Mutations in a minibinder against a PEP-CTERM protein

The target is a PEP-CTERM sorting domain-containing protein from Gammaproteobacteria.

Target sequence: MPPALPRRYAYLALLLSSLQPATAMLLYDNGPESAAGGIRLDETVVAQDFRLAAAALIDTVTFAGTERFVPSDFAWRIYADNSSKPGALLLEGSGTAVRTFLGTTATTTRYRYTLDIGALMLAAGDYWLGLSGSIGTTWSGTPDNGSSQTLLLDDDPFTDPFVGWKPALLVHPEQSFQILGTLQIDTPPTAALLGSAALALAAARRRTARRS

Starting binder sequence: QSPRELLEKEEEKIIEEVAEDLGEEITPEFEKLMKEFLKVFGFIDLSDIDMKEFNEDYVEYKEKKEKEQ

Folding the sequences together gives this model.
Amino acid sequence: MPPALPRRYAYLALLLSSLQPATAMLLYDNGPESAAGGIRLDETVVAQDFRLAAAALIDTVTFAGTERFVPSDFAWRIYADNSSKPGALLLEGSGTAVRTFLGTTATTTRYRYTLDIGALMLAAGDYWLGLSGSIGTTWSGTPDNGSSQTLLLDDDPFTDPFVGWKPALLVHPEQSFQILGTLQIDTPPTAALLGSAALALAAARRRTARRS
Amino acid sequence: QSPRELLEKEEEKIIEEVAEDLGEEITPEFEKLMKEFLKVFGFIDLSDIDMKEFNEDYVEYKEKKEKEQ
Repeated sequence: MPPALPRRYAYLALLLSSLQPATAMLLYDNGPESAAGGIRLDETVVAQDFRLAAAALIDTVTFAGTERFVPSDFAWRIYADNSSKPGALLLEGSGTAVRTFLGTTATTTRYRYTLDIGALMLAAGDYWLGLSGSIGTTWSGTPDNGSSQTLLLDDDPFTDPFVGWKPALLVHPEQSFQILGTLQIDTPPTAALLGSAALALAAARRRTARRS
Repeated sequence: QSPRELLEKEEEKIIEEVAEDLGEEITPEFEKLMKEFLKVFGFIDLSDIDMKEFNEDYVEYKEKKEKEQ
């Protein structure tokens, strides 16, 4: 058993234990799952733009999708923007996702997928999320917004002799996903706020003790 | 039968049904356009498709594609 702490250090330890590491926060949300269709992830890379309002360390992507065959793996990529198309590759990886069940269709299961993409420090600006997946996987659409752009990596030499990014020309043009991580803002330290709370708590407890 | 072969067979059935519904001949151009559309339509579960809505969405896709070209 660890040694007992003096009472004052027990309050400080309690206060410091409330200094949990910053939880990943929502940095960009392209919208919720639509019940309508989506886009296949098992044919080519699908890219969707996003914007960061401030510098951030991104570490997590969630997206809605479907799978028909198991096991399902995904590959992800983060690109810098280059004239409204994916440009320089900044991060890539692959692996299984944590799956949150949303429901079923006749032959598929609908999930929200959570991808641990590692860590990437990005300035404020425009970027692209690229996804691909195992046979029978899709990236589900979102019912709304119309301001985002979906591109496909065109690798069909019959249609276009150049490999490049082409508009998806969707009836449902938007895909459901979120970017999560930690803002890298020049904020007065959280420690100063917590230090002020600790001093206020200590002062309050001195007043309580004197009254008894 | 592999997952890829199963999906290809299901896609062939949809292509045939759309051609019949819309009165189109199955040409290499039609098949190519339909296969491109199926990439962006998104659902693998083709047994749950409302064919009226699917055909309407295909016609809209085709019109957008023609304007792009």

All structures and binding outcomes here are computed, not measured.

1. Problem: Do the binder mutations L38G and K64S weaken or strengthen predicted binding? Solution: They weaken it greatly, so the starting binder remains the best design so far. Originally, L38 in helix 2 grazes target R40, and K64 in helix 3 grazes target L169 and L170. The mutant cannot be placed reliably. Glycine may loosen helix 2, but neither mutation is tested alone.

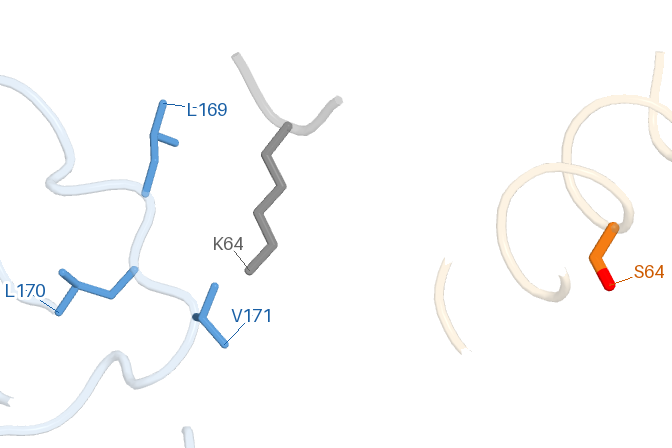
K64S overlaid on the earlier pose, with the old side chain gray, the new one orange, and target L169, L170 and V171 blue. Only one of the repeated predictions is pictured each time, with dashes for its possible hydrogen bonds; the discussion ignores those that don't recur across predictions.

2. Problem: What do F43Y and L46E do to the modelled strength of the complex? Solution: They reduce it sharply. In the binder's loop, F43 rests against target A36 and G37, while L46 has no lasting contact. With no dependable pose for the mutant, the effects of the added hydroxyl and negative charge cannot be separated.

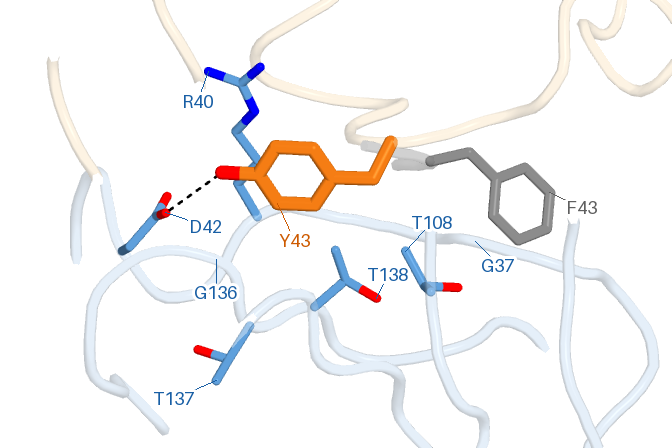
F43Y with target G37, R40, D42 and T138.

3. Problem: Where does the I44L/K64Y mutant land relative to the best design so far? Solution: Below it in the predictions. Loop position 44 trades a faint contact with target R68 for one with T108, and position 64 brushes target P167 instead of L169 and L170. Binder L7 also loses its packing against target R68, which may contribute.

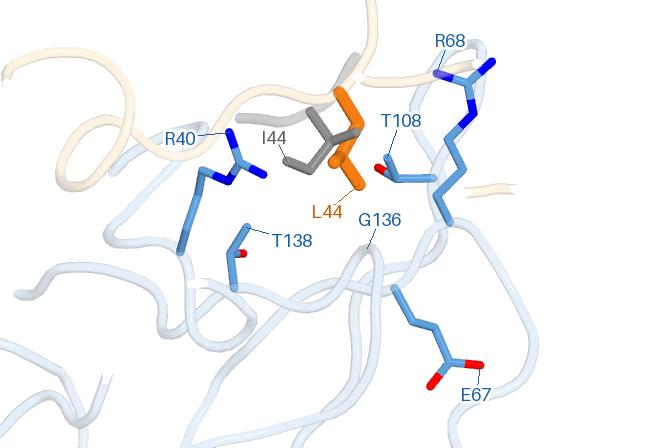
I44L with target R40, R68 and T108.

4. Problem: Is the E11L/K32R mutant predicted to hold the target more tightly? Solution: Seemingly not; its modelled grip loosens greatly, leaving no credible pose. E11 in helix 1 forms a salt bridge with target R40, and K32 in helix 2 lies against target F158 and T159. Losing that bridge may outweigh any relief of repulsion from nearby target E43, although K32R could also matter.

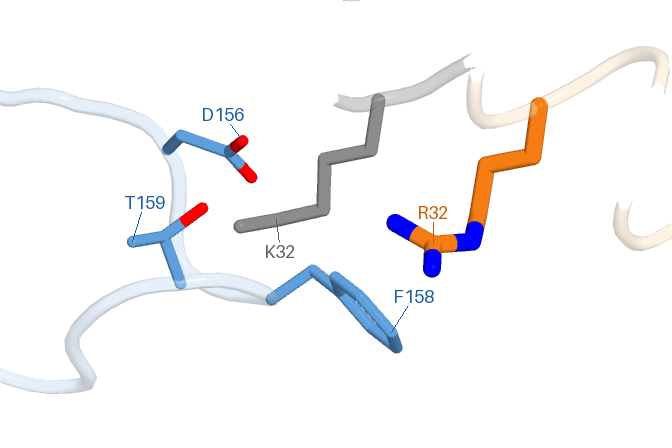
K32R overlaid on the earlier pose, with target D156, F158 and T159.

5. Problem: Do L38P and G42P weaken or strengthen predicted binding? Solution: They weaken it severely, and the binder's placement becomes uncertain. L38 lightly touches target R40, while loop residue G42 shares a backbone hydrogen bond with target G38. Proline lacks an amide hydrogen and restricts the backbone, so either mutation could distort this segment.

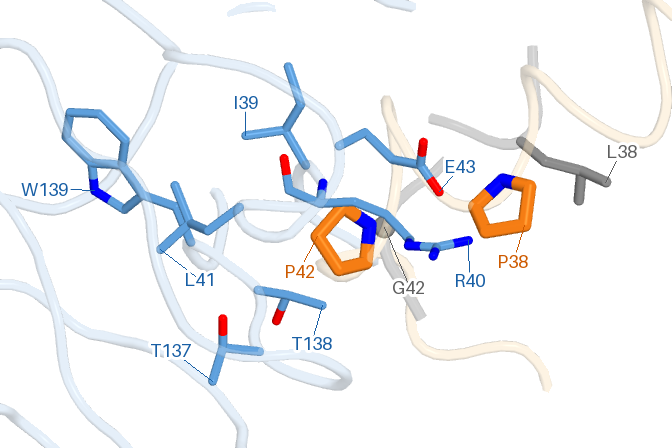
G42P and L38P overlaid on the earlier pose, with target I39, R40, E43 and T138.

6. Problem: What do E10W and V40L do to the computed strength of the complex? Solution: They lower it greatly, and no reliable pose emerges. Tryptophan cannot keep the salt bridge from E10 in helix 1 to target R68. Leucine may also fit poorly where V40, in helix 2, meets target I39 and A168.

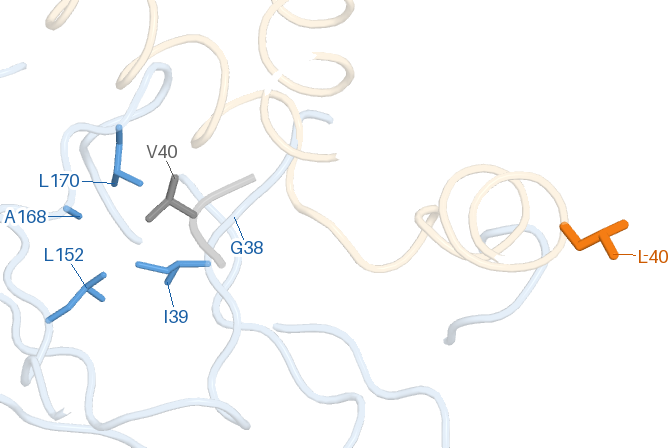
V40L overlaid on the earlier pose, with target I39, A168 and L170.

7. Problem: Where does the F41I/K65A mutant land against the best design so far? Solution: Far below it, as predicted without a trustworthy pose. F41 in helix 2 hydrogen-bonds to target G38, backbone to backbone, and K65 in helix 3 skims target L169. Isoleucine might disturb the local backbone, but shortening K65 could share the blame.

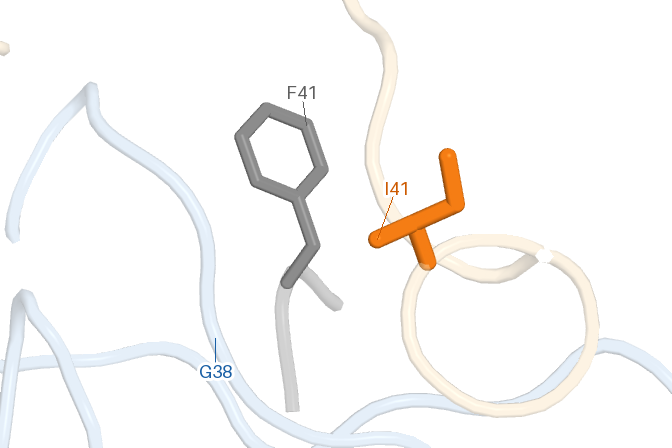
F41I overlaid on the earlier pose, with target G38.

8. Problem: Is the F41E/F43Y mutant expected to hold on more tightly? Solution: Seemingly not; its predicted grip stays similar, and it is not kept. E41 gives up the bond to target G38 but packs against target V171 and hydrogen-bonds to its backbone. Y43 loses the old contacts with target A36 and G37. Binder I44 gains packing with target T108, while binder D45 loses packing with target A106. These changes may roughly cancel.

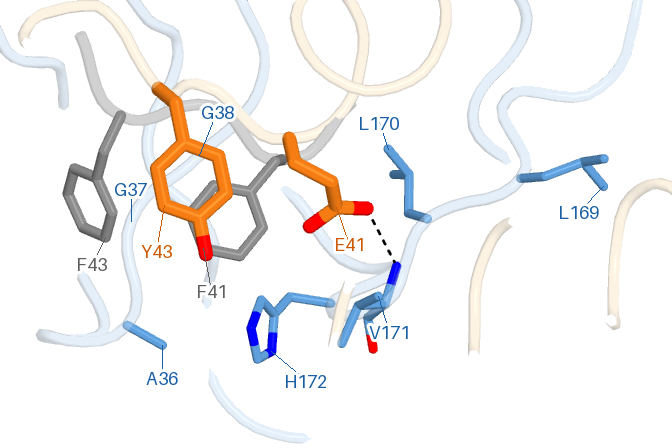
F41E and F43Y with target A36, G37, G38 and V171.

9. Problem: Does K65Q weaken or strengthen predicted binding? Solution: It weakens it. Lysine just reaches target L169, whereas glutamine makes no consistent contact. Lysine's longer hydrocarbon stretch may suit that leucine, though so faint a contact is a thin explanation.

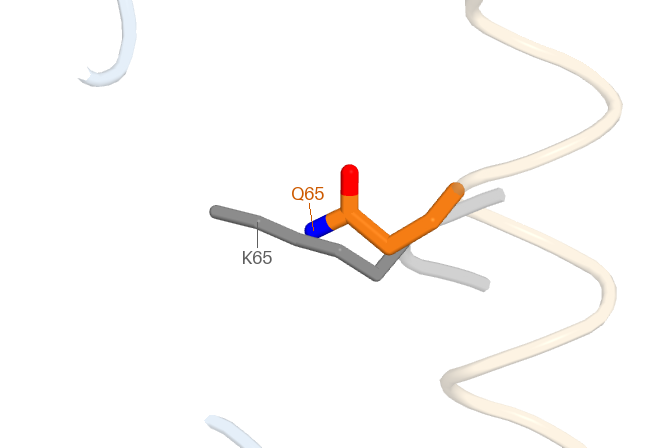
K65Q with the old binder overlaid on the new pose and no target residue near enough to draw.

10. Problem: What does P3V do to the modelled strength of the complex? Solution: It cuts it sharply, leaving the pose unresolved. P3, early in helix 1, sits against the hydrophobic target residues F69 and I135. Valine is also nonpolar, which suggests that proline's ring shape or rigidity matters.

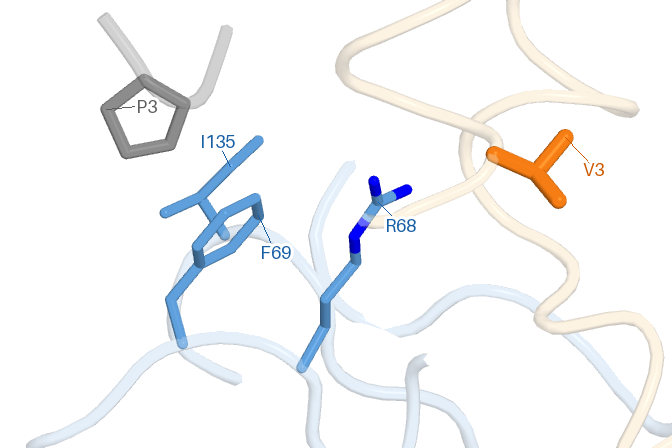
P3V overlaid on the earlier pose, with target R68, F69 and I135.

11. Problem: Where does the K39E/I44D mutant land relative to the best design so far? Solution: Far below it, with no convincing predicted pose. K39 in helix 2 shares a backbone hydrogen bond with target R40 and leans on target E43, which could repel a glutamate. I44D also puts a charge where a nonpolar side chain grazed target R68, so either may be responsible.

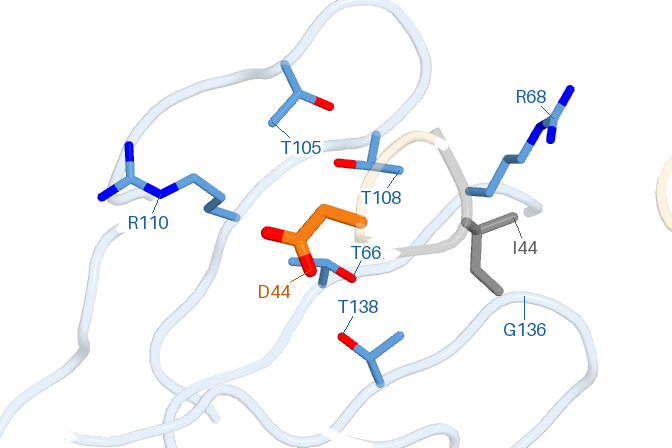
I44D overlaid on the earlier pose, with target T66, R68 and T108.

12. Problem: Is the E10Q/F41L mutant predicted to grip more tightly? Solution: Seemingly not; its computed hold is far looser and its placement unclear. Neutral glutamine cannot reproduce E10's salt bridge with target R68. Leucine might also unsettle position 41's backbone bond to target G38.

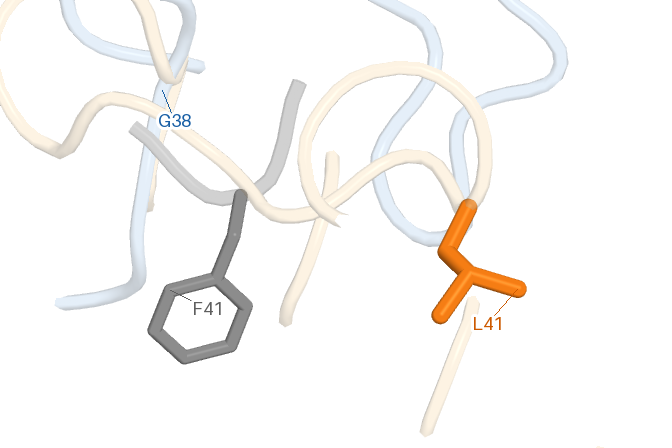
F41L overlaid on the earlier pose, with target G38.

13. Problem: Does P3M weaken or strengthen modelled binding? Solution: It weakens it greatly. No dependable arrangement replaces proline's packing against target F69 and I135. Flexible methionine fares like branched valine, again suggesting that hydrophobicity alone is insufficient here.

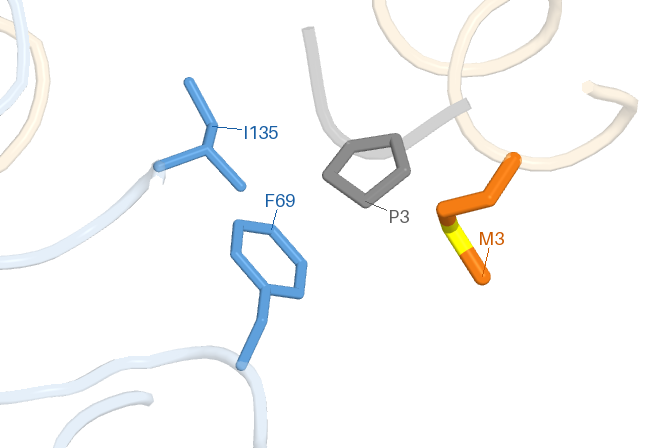
P3M overlaid on the earlier pose, with target R68, F69 and I135.

14. Problem: What does F41M do to the predicted strength of the complex? Solution: It reduces it severely, and the binder cannot be positioned with confidence. Methionine could in principle keep F41's backbone bond to target G38, so the contacts do not explain the loss.

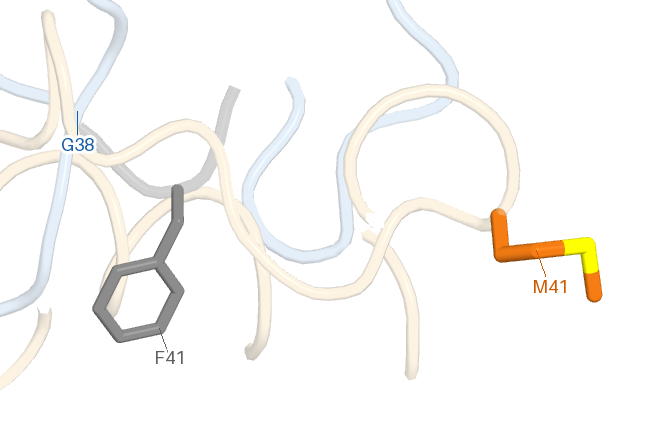
F41M overlaid on the earlier pose, with target G38.

15. Problem: Where does the V40A mutant land against the best design so far? Solution: Far below it, without a settled predicted pose. Alanine probably leaves a gap against target I39 and A168. Together with the V40L double mutant, this hints that the site prefers valine's size and shape.

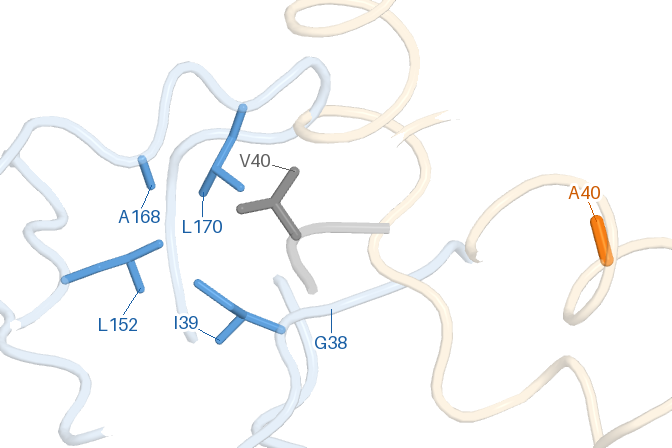
V40A overlaid on the earlier pose, with target I39, A168 and L170.

16. Problem: Is the F41Q/F43Y mutant expected to hold on more tightly? Solution: Seemingly yes; its predicted grip is far tighter, and both mutations are carried forward. Q41 loses the bond to target G38 and only brushes target G38 and L170. Y43 leaves target A36 and G37, and its backbone hydrogen-bonds to target R40. Binder K39 adds a hydrogen bond to that arginine's backbone, while binder L6 and I44 gain packing against target R68 and T66, respectively. Binder P3 loses its packing with target I135, as does binder L7 with target R68 and F69. The new bonds around R40 may drive the gain, but neither mutation is isolated, and F43Y brings no improvement with its other partners.

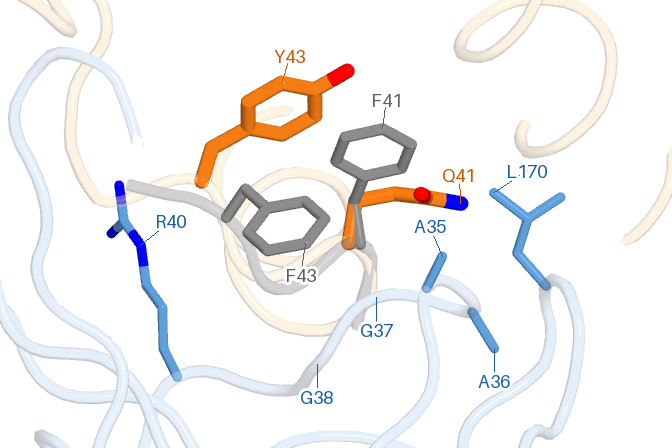
F43Y and F41Q with target A36, G37, G38, R40 and L170.

17. Problem: Does adding E68L weaken or strengthen predicted binding? Solution: It strengthens it, and the mutation is kept. Both side chains reach from helix 3 to target L169, whose nonpolar surface probably suits leucine better. The pose also shifts. Binder L7 regains target R68 and F69, and binder L6 leaves R68. Target R40 gains a hydrogen bond from binder L38's backbone while losing those just added by binder K39 and Y43, so the benefit may not be purely local.

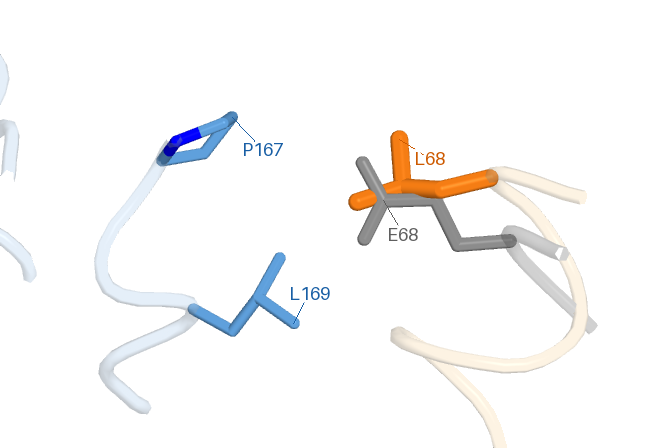
E68L with target P167 and L169.

The best design overall carries F41Q, F43Y and E68L. It has a confidently modelled interface and is predicted to bind far better than the starting binder.

Final binder sequence: QSPRELLEKEEEKIIEEVAEDLGEEITPEFEKLMKEFLKVQGYIDLSDIDMKEFNEDYVEYKEKKEKLQ

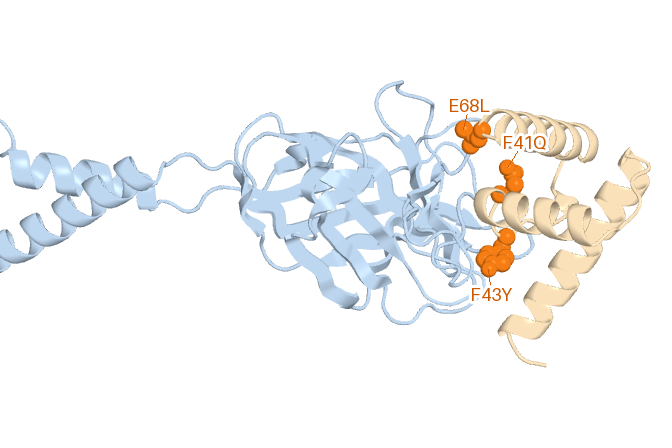
The whole final complex, with the target pale blue, the binder pale orange and the side chains changed by F41Q, F43Y and E68L as orange spheres.

In helix 1, the predictions favor P3, L6 and L7 against the target's hydrophobic F69/I135 patch, with acidic E10 and E11 paired to target R68 and R40. In the middle of the binder, they favor V40, finally nestled against target A168 and L170, and backbone hydrogen bonds from L38, K39 and G42 to the target's G38–R40 stretch. Glutamine at 41 is favored together with tyrosine at 43. In the final pose, that tyrosine packs among target R40, D42, R68, G136 and T138 and hydrogen-bonds to D42. In helix 3, Y61, K65 and L68 supply hydrocarbon surface around target L169.

The predictions disfavor valine or methionine at binder position 3, alanine at 40, methionine at 41 and glutamine at 65. Less certainly, because the evidence comes from paired mutations, they also argue against removing the helix 1 salt bridges, placing glycine or proline at 38 or proline at 42, using leucine or isoleucine at 41, and adding acidic side chains at 39, 44 or 46.